# Side-chain substitutions in a nanobody against a Burkholderiales cupin

The site considered here, on a cupin from Burkholderiales, mixes aromatic and aliphatic side chains with loops rich in carboxylates. Covering nonpolar surface is generally favorable, but stripping water from a charged group is costly unless a partner replaces it, and a binder must reconcile the two. Nothing here has been assayed: all structures and effects on binding are computed predictions.

Target sequence: MKKNQFLHALRFANGTAAFGEDWGGAPVLGDPKAFVVNRYESQDKQYQVGTWESSVGTWALDYSDWEYCFVLEGRFYIQPEGGERVEFSAGDTFVLEPGFKGTLEVVERTRKWYVFHNR

Starting nanobody: EVQLVESGGGLVQPGGSLRLSCAASGFDISLYAMSWVRQAPGKGLEWIGRIFATGNTSYNPSLKSLVTISRDNSKNTLYLQMNSLRAEDTATYYCARHRLFSPVMKYWGQGTTVTVSS

Structure prediction before any mutation:
């Protein structure tokens, strides 16, 4: 059966296996590890879709790009610099705009879909 | 705005050494994974290696013995040390910044050209 060149089915396989190399950013508390599987990239490379997973700990965030996320599991807080932290868990979605600075405090192992748009 | 400016390219003799620099602005280099990539004339891109926010490095196995990636966070600058250069190392060398938590290289410099010739 031929695959359709205009339809890309992205399926999240159930499992707990690491997706490969640790792609962690800058931890500010604990020793969190982050794993990424980039599951789709558009031909012009302006769009990426994938999954992200992090163990418990806190990351520094300094966003240059637009990102949409859908939380599959876990519990974490995003705190804007100078602002109050916001809780997220399974079923929640959020957007980070370019210019966002703050922290991502992971309190339970977290997995999420992301959609990244290159401006 | 995120900008990356490579420098330090030029003509070098076979067997020689060269250190390239990548001056970053618009972001804190200590928060991101950064890579070096090269493109020989008429060839595709070849990934050289990267340094993670933690300072850990990872290299293309075919180049690992010839290169060292380092950075100076206080100068917001990434470096590529190359040794024992050969004619096949002639290329344009780029630094690139990864997206947070991602193998995707989004931001690229303009490149600096290294020519290995006697």
């Amino acid at each position: 059966m031929k695959k359709n060149q205009f339809l890309h089915a992205l399926r999240f396989a159930n499992g707990t296996a690491a997706f490969g190399e640790d792609w962690g950013g800058a931890p500010v508390l604990g020793d969190p590890k982050a794993f990424v599987v980039n599951r789709y990239e558009s031909q012009d490379k302006q769009y990426q879709v994938g999954t992200w997973e992090s163990s418990v700990g806190t990351w520094a965030l300094d966003y240059s790009d637009w990102e949409y996320c859908f939380v599959l599991e876990g519990r974490f807080y995003i705190q804007p610099e100078g602002g109050e932290r916001v809780e997220f868990s399974a079923g929640d979605t959020f957007v980070l705009e370019p210019g966002f600075k703050g922290t991502l405090e992971v309190v339970e192992r977290t997995r999420k879909w992301y959609v990244f748009h290159n401006r | 705005e995120v900008q990356l400016v490579e420098s330090g390219g030029g003509l070098v003799q076979p067997g020689g050494s060269l250190r390239l620099s990548c001056a970053a602005s618009g972001f804190d280099i200590s928060l991101y994974a950064m890579s070096w990539v090269r493109q020989a004339p008429g060839k595709g891109l070849e990934w050289i290696g990267r340094i993670f926010a933690t300072g850990n490095t990872s290299y293309n196995p075919s180049l690992k013995s010839l290169v060292t990636i380092s950075r100076d966070n206080s100068k917001n600058t990434l470096y590529l040390q190359m040794n024992s250069l050969r004619a096949e190392d002639t290329a344009t060398y780029y630094c690139a910044r990864h997206r947070l938590f991602s193998p995707v290289m989004k931001y690229w410099g303009q490149g600096t050209t290294v020519t290995v010739s006697s």

Numbering is sequential along each chain and follows no antibody scheme. Each trial alters the parent, meaning the best nanobody so far, and is compared with it.

## Trial 1: Arg97 to Phe and Arg99 to Ala

Substituting Arg97 to Phe and Arg99 to Ala within CDR3 is predicted to disfavor binding strongly. In the parent, Arg97 hydrogen-bonds to target Ser64, while Arg99 bonds to target Tyr114 and lies against it and Phe116. Neither new side chain can make such bonds, but the variant has no reliable pose, and the loss cannot be apportioned.

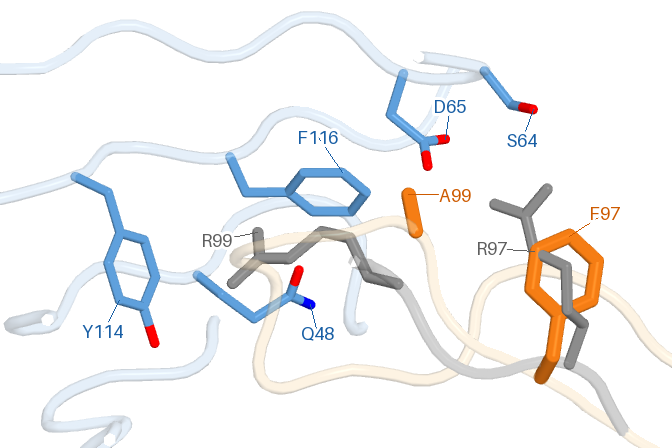
Arg97 to Phe and Arg99 to Ala, overlaid on the parent's pose, with old side chains gray, new ones orange, and target residues, including Ser64, Tyr114 and Phe116, blue. Here and below, any dashes link polar atoms that lie close in one sampled model; the discussion ignores those that don't recur across predictions.

## Trial 2: Phe101 to Leu

The predicted affinity conferred by Phe101 to Leu trails that of the parent by a wide margin. The CDR3 ring sits among target Gly24, Gly25, Trp52, Trp59 and Leu61. The variant cannot be placed with confidence, but leucine, though hydrophobic, probably lacks the size and flat face that this pocket suits.

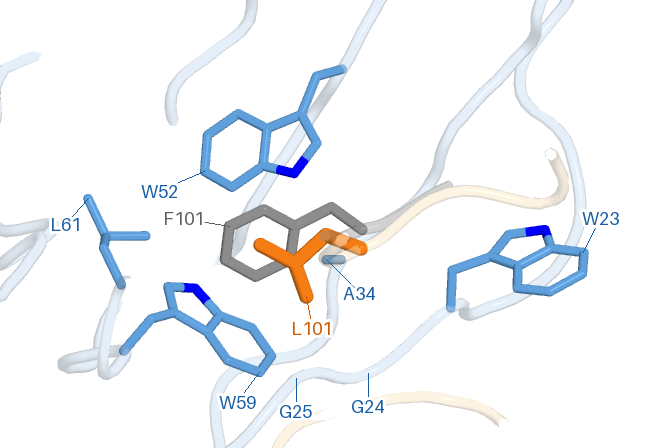
Phe101 to Leu, with target Gly24, Gly25, Trp52, Trp59 and Leu61.

## Trial 3: Tyr32 to Arg and Pro103 to Leu

Tyr32 to Arg with Pro103 to Leu is expected to render the nanobody a less potent binder. In the parent, Tyr32 of CDR1 hydrogen-bonds to the backbone of target Asp62, and Pro103 of CDR3 rests on target Trp23 and Val36. Losing proline may loosen the loop, although the variant's pose is uncertain and either substitution could be responsible.

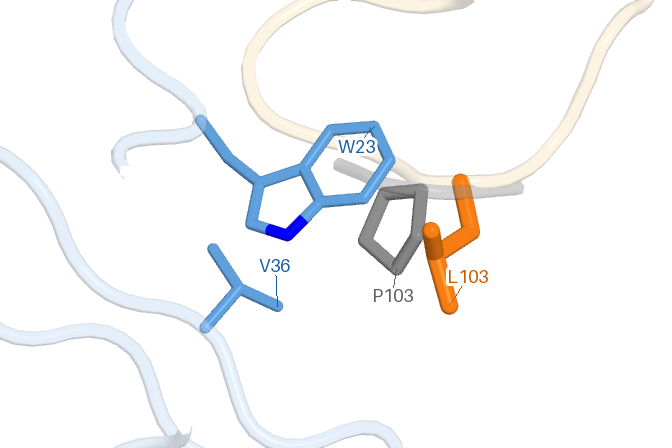
Pro103 to Leu, with target Trp23 and Val36.

## Trial 4: Arg97 to Asn

With Arg97 to Asn, the modelled nanobody binds about as tightly as the parent, which is retained. The hydrogen bond to target Ser64 disappears, and asparagine finds no lasting partner. Binder Tyr107 loses its packing on target Ser64 and its bond to Asp65, while binder Thr54 and Phe101 gain contact with target Pro27 and Ala34, respectively. These shifts may offset one another.

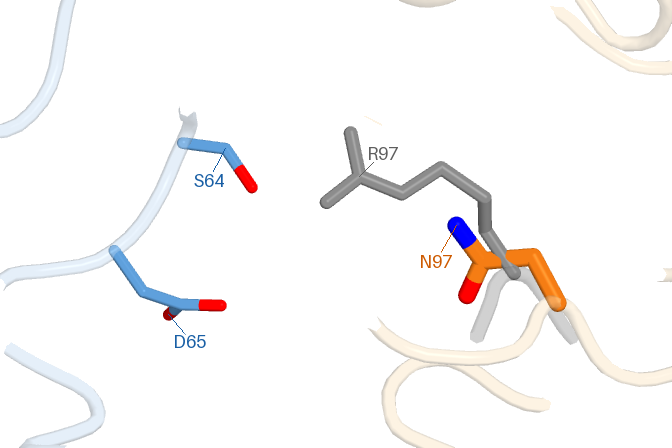
Arg97 to Asn, with target Ser64 and Asp65.

## Trial 5: Thr54 to Lys

Thr54 to Lys within CDR2 is predicted to favor binding. Threonine only grazes target Gly25. Lysine forms salt bridges with target Asp22 and Asp31, lies against Pro27 and Trp59, and hydrogen-bonds to the backbone of Pro32. A long aliphatic stem with a charged tip appears to suit this mixed patch, despite the like charge of target Lys33 nearby. This variant becomes the parent.

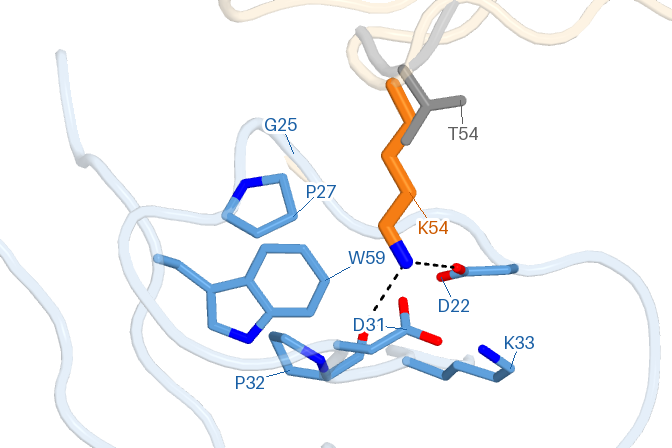
Thr54 to Lys, with target Asp22, Pro27, Asp31, Pro32, Lys33 and Trp59.

## Trial 6: Arg99 to Ser and Phe101 to Leu

The computed affinity with Arg99 to Ser and Phe101 to Leu falls far below the parent's. In this parent, Arg99 pairs with target Asp65, hydrogen-bonds to Gln48 and Asn118, and touches Phe116, while binder Phe101 occupies its tryptophan-lined pocket. No dependable pose emerges for the variant. Shrinking both side chains plausibly weakens both attachments, in unknown proportion.

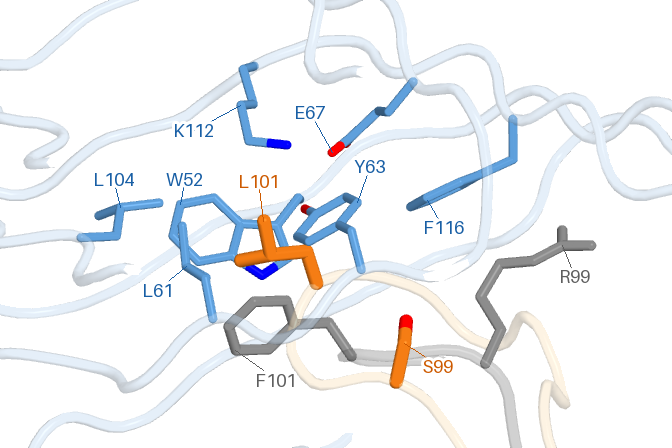
Arg99 to Ser and Phe101 to Leu, with target residues including Trp52, Leu61, Tyr63 and Phe116.

## Trial 7: Lys106 to Arg

Lys106 to Arg renders the nanobody more potent in predicted binding. Both residues at this CDR3 position form a salt bridge with target Asp65 and contact Asn118, but arginine also hydrogen-bonds to Asn118. Its broad guanidinium group seems better able to serve the carboxylate and the amide at once. The substitution is carried forward.

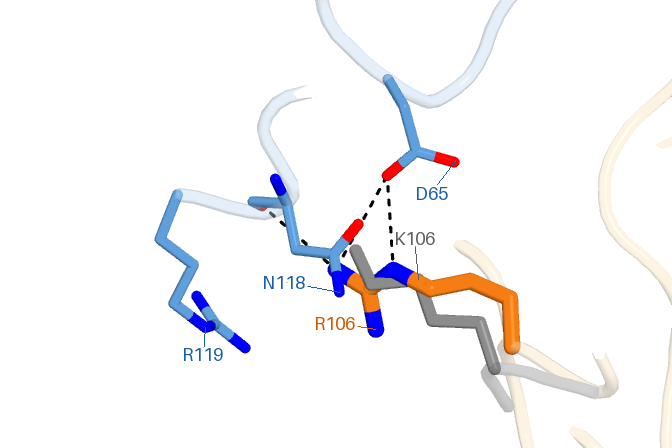
Lys106 to Arg, with target Asp65, Asn118 and Arg119.

## Trial 8: Tyr32 to Phe and Val104 to Thr

Tyr32 to Phe and Val104 to Thr are evaluated together, and the result is a tighter predicted binder than the parent. Phe32 leans on target Asp62, where tyrosine bonded to the backbone, and binder Leu31 loses its contact with that residue. In CDR3, Val104 only brushes target Asn38, whereas the similarly sized threonine hydrogen-bonds to target Asn38 and Gln48 and packs against the latter. These bonds are a plausible source of the gain, but neither substitution is tested alone. Both pass into the parent.

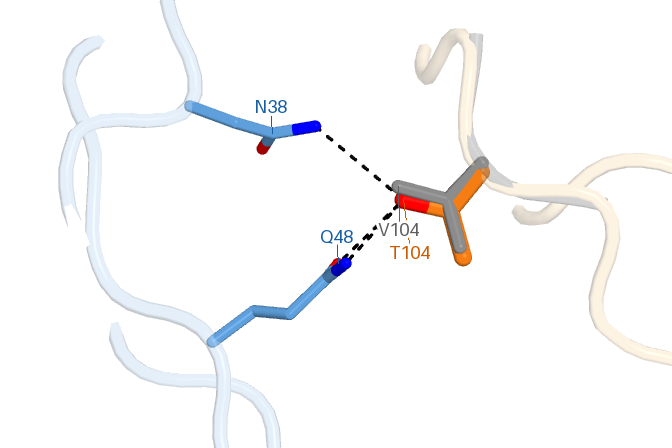
Val104 to Thr, with target Asn38 and Gln48.

## Trial 9: Lys54 to Arg

Lys54 to Arg within CDR2 disfavors binding in the model. Arginine keeps the salt bridges to target Asp22 and Asp31 and the contacts with Pro27 and Pro32, but no longer lies against Trp59. Binder Phe52 gains contact with target Glu21. Since the charge is unchanged, the slimmer shape of lysine probably matters.

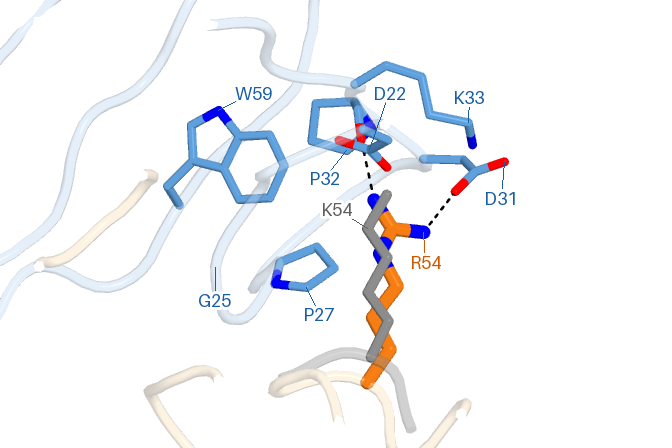
Lys54 to Arg, with target Asp22, Pro27, Asp31, Pro32 and Trp59.

## Trial 10: Arg106 to Glu

The expected affinity conferred by Arg106 to Glu trails that of the parent. The salt bridge to target Asp65 and the bond to Asn118 give way to a carboxylate close to Asp65, which probably repels it. Binder Thr104 also loses its bond to target Asn38, although binder Ala53 gains contact with target Ala26.

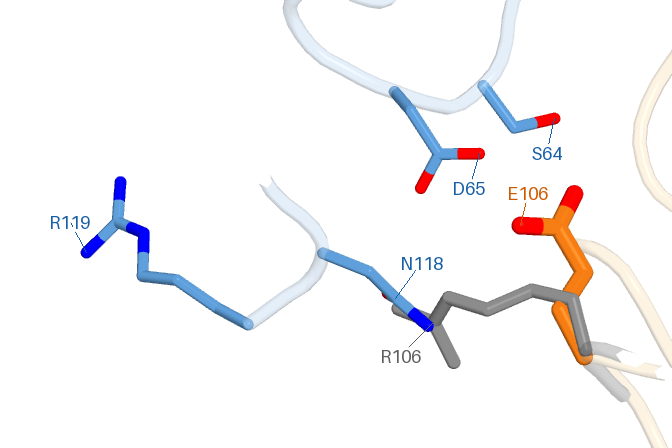
Arg106 to Glu, with target Ser64, Asp65, Asn118 and Arg119.

## Trial 11: Ala53 to Tyr

Ala53 to Tyr is predicted to render the nanobody a far less potent binder. The CDR2 alanine touches target Gly25, whereas tyrosine spreads along the target loop from Gly24 to Pro27. Next door, binder Lys54 loses its salt bridge to target Asp22, its packing on Pro27 and its bond to Pro32. The ring appears to gain contact by displacing a more valuable neighbor.

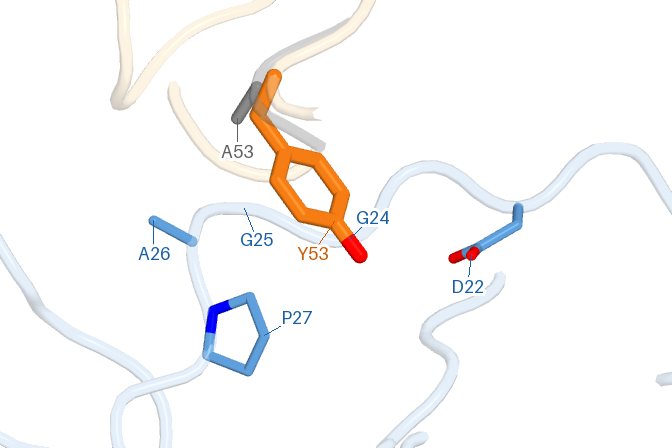
Ala53 to Tyr, with target Asp22, Gly24, Gly25, Ala26 and Pro27.

## Trial 12: His98 to Met

With His98 to Met, the modelled nanobody is a looser binder than the parent. Both side chains rest on target Trp23, but further along CDR3, Thr104 loses its bonds to target Asn38 and Gln48 and its packing on the latter. Binder Ala53 gains contact with target Ala26. Histidine may help to hold CDR3 in a shape that flexible methionine supports less well.

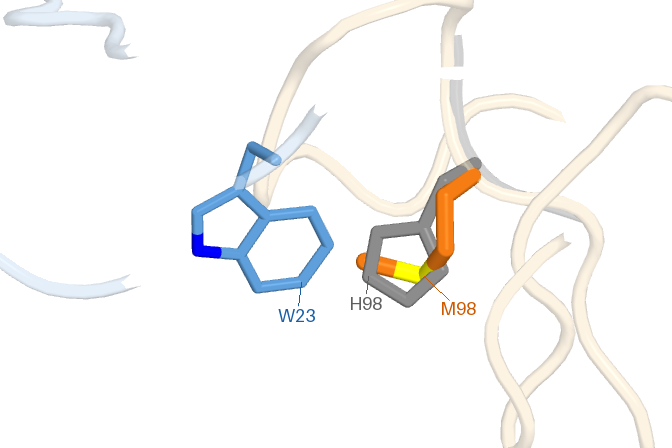
His98 to Met, with target Trp23.

## Trial 13: Phe52 to Lys

Phe52 to Lys within CDR2 has a roughly neutral influence on predicted binding, and the parent stands. Lysine preserves the contact with target Trp23 and adds a salt bridge to Glu21 and a bond to the backbone of Asp22, while binder Thr104 stops packing against target Gln48. The new polar interactions may only repay the cost of desolvating them and giving up the ring.

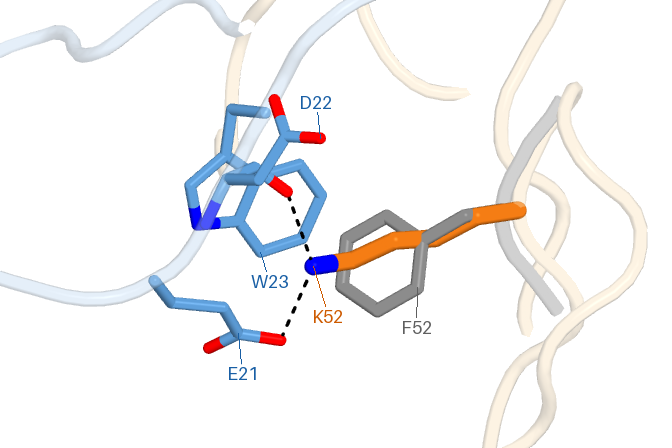
Phe52 to Lys, with target Glu21, Asp22 and Trp23.

## Trial 14: Arg97 to Tyr and Phe101 to Asn

The computed affinity with Arg97 to Tyr and Phe101 to Asn lies far below the parent's. The pair removes the arginine that bonds to target Ser64 and the ring that sits among target Trp52, Trp59 and Leu61, and the resulting pose is unreliable. The earlier single substitutions point toward binder position 101, where a small amide would poorly match the pocket, but Tyr97 may contribute.

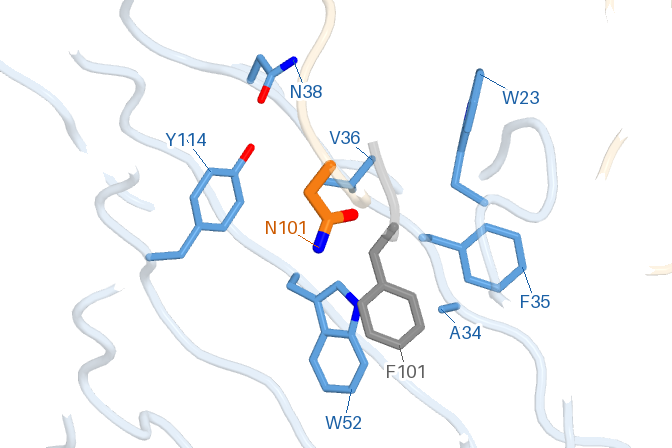
Phe101 to Asn, overlaid on the parent's pose, with target residues including Trp23, Ala34, Val36 and Trp52.

## Trial 15: Phe101 to Leu

Phe101 to Leu, made in the current parent, is expected to render the nanobody far less potent at binding. Leucine reaches target Gly24, Trp52 and Trp59 but misses Gly25 and Leu61. Binder Lys54 also loses its hold on target Pro32 and Trp59, and binder Thr104 its bond to target Gln48. An underfilled pocket thus seems to unsettle other parts of the interface.

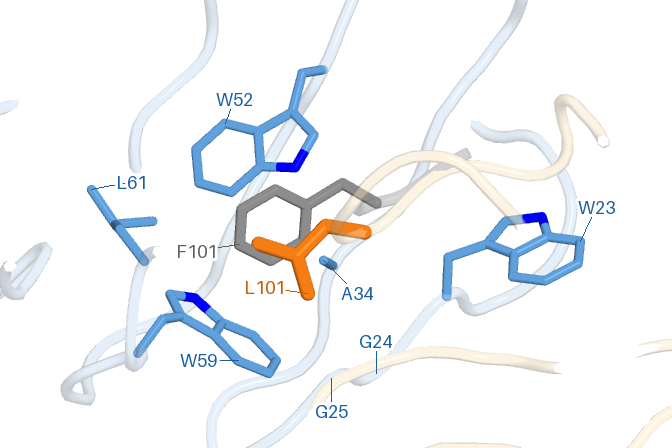
Phe101 to Leu, with target Gly24, Gly25, Trp52, Trp59 and Leu61.

## Trial 16: Arg99 to Glu

Arg99 to Glu yields a much looser predicted binder than the parent. Glutamate still touches target Phe116, but forfeits the bonds to Gln48 and Asn118 and faces Asp65 with a like charge. Binder Thr104 loses its hydrogen bonds, and binder Arg106 trades its bond to target Asn118 for one to the backbone of Arg119. Charge reversal apparently disrupts this whole polar network.

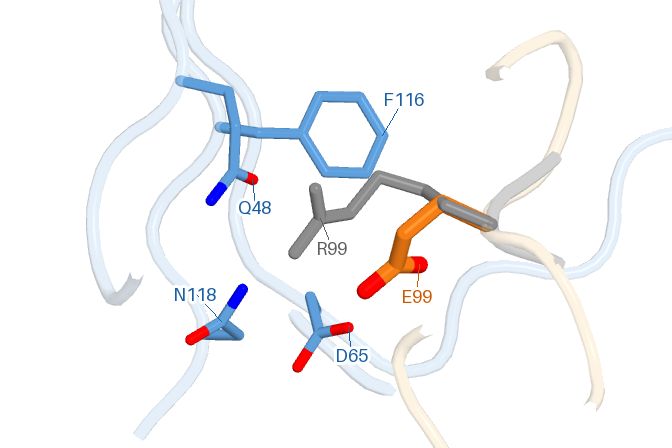
Arg99 to Glu, with target Gln48, Asp65, Phe116 and Asn118.

## Trial 17: Phe32 to Lys

Phe32 to Lys within CDR1 strongly disfavors computed binding. Packing against target Asp62 is replaced by a hydrogen bond to its backbone, with no salt bridge despite the opposite charges. Elsewhere, binder Ala53 gains contact with target Ala26. The contacts do not explain so large a loss, though the ring may help to support the binder's own loops.

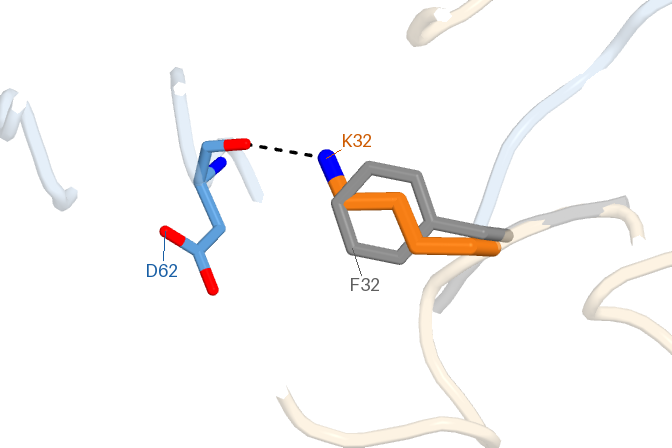
Phe32 to Lys, with target Asp62.

## Trial 18: Ala33 to Tyr

The predicted affinity conferred by Ala33 to Tyr trails that of the parent. This CDR1 position keeps its contact with target Trp23, and tyrosine adds packing and a backbone hydrogen bond at target Gly24. However, binder Phe52 parts from target Trp23, and binder Lys54 loses its bond to target Pro32 and its contact with Trp59. The added bulk probably crowds CDR2.

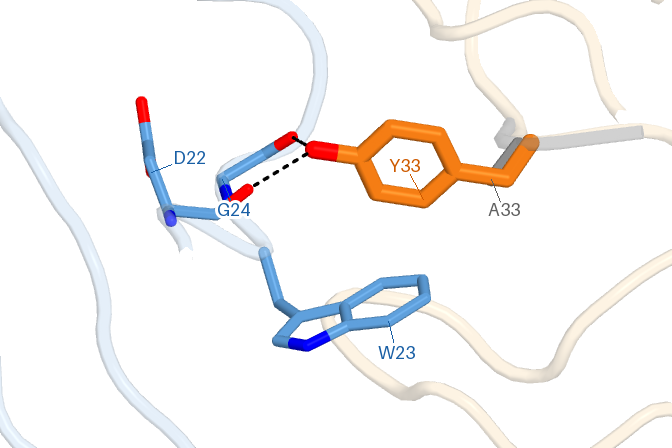
Ala33 to Tyr, with target Asp22, Trp23 and Gly24.

## The design with Tyr32 to Phe, Thr54 to Lys, Val104 to Thr and Lys106 to Arg

The best design of the series is that of trial 8. Its interface is confidently modelled, and it is predicted to bind far better than the starting nanobody.

Final sequence: EVQLVESGGGLVQPGGSLRLSCAASGFDISLFAMSWVRQAPGKGLEWIGRIFAKGNTSYNPSLKSLVTISRDNSKNTLYLQMNSLRAEDTATYYCARHRLFSPTMRYWGQGTTVTVSS

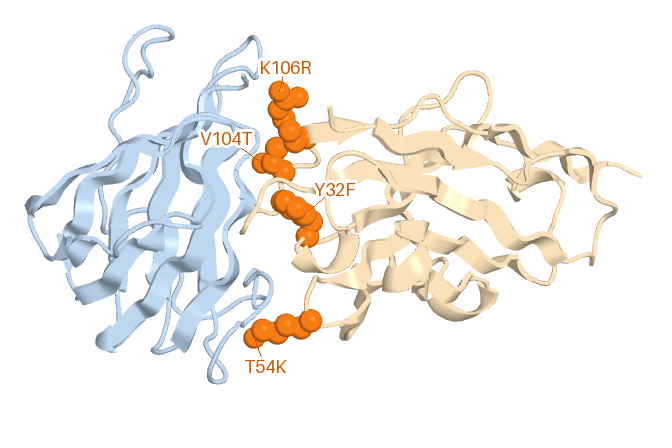
The final complex, with the target pale blue, the binder pale orange, and the side chains that differ from the start as orange spheres.

## What the target asks of a binder

The predictions favor an aromatic anchor flanked by well-placed positive charges. Binder position 101 calls for phenylalanine against target Trp52, Trp59 and Leu61, where even leucine falls far short. Position 54 favors lysine, over threonine or arginine, to reach target Asp22 and Asp31 while lying on Trp59. Arginines at binder positions 99 and 106 suit target Asp65 and the nearby amides. Binder Phe32 and Thr104 are favored as a pair, and histidine is preferred to methionine at 98. Positions 97 and 52 are more permissive, accepting asparagine and lysine, respectively.

The same predictions argue against carboxylates near target Asp65, lysine at binder position 32, and bulky rings in place of binder Ala33 or Ala53. Additional contacts appear to be worth little on this surface when they disturb binder Lys54 or the polar network of CDR3.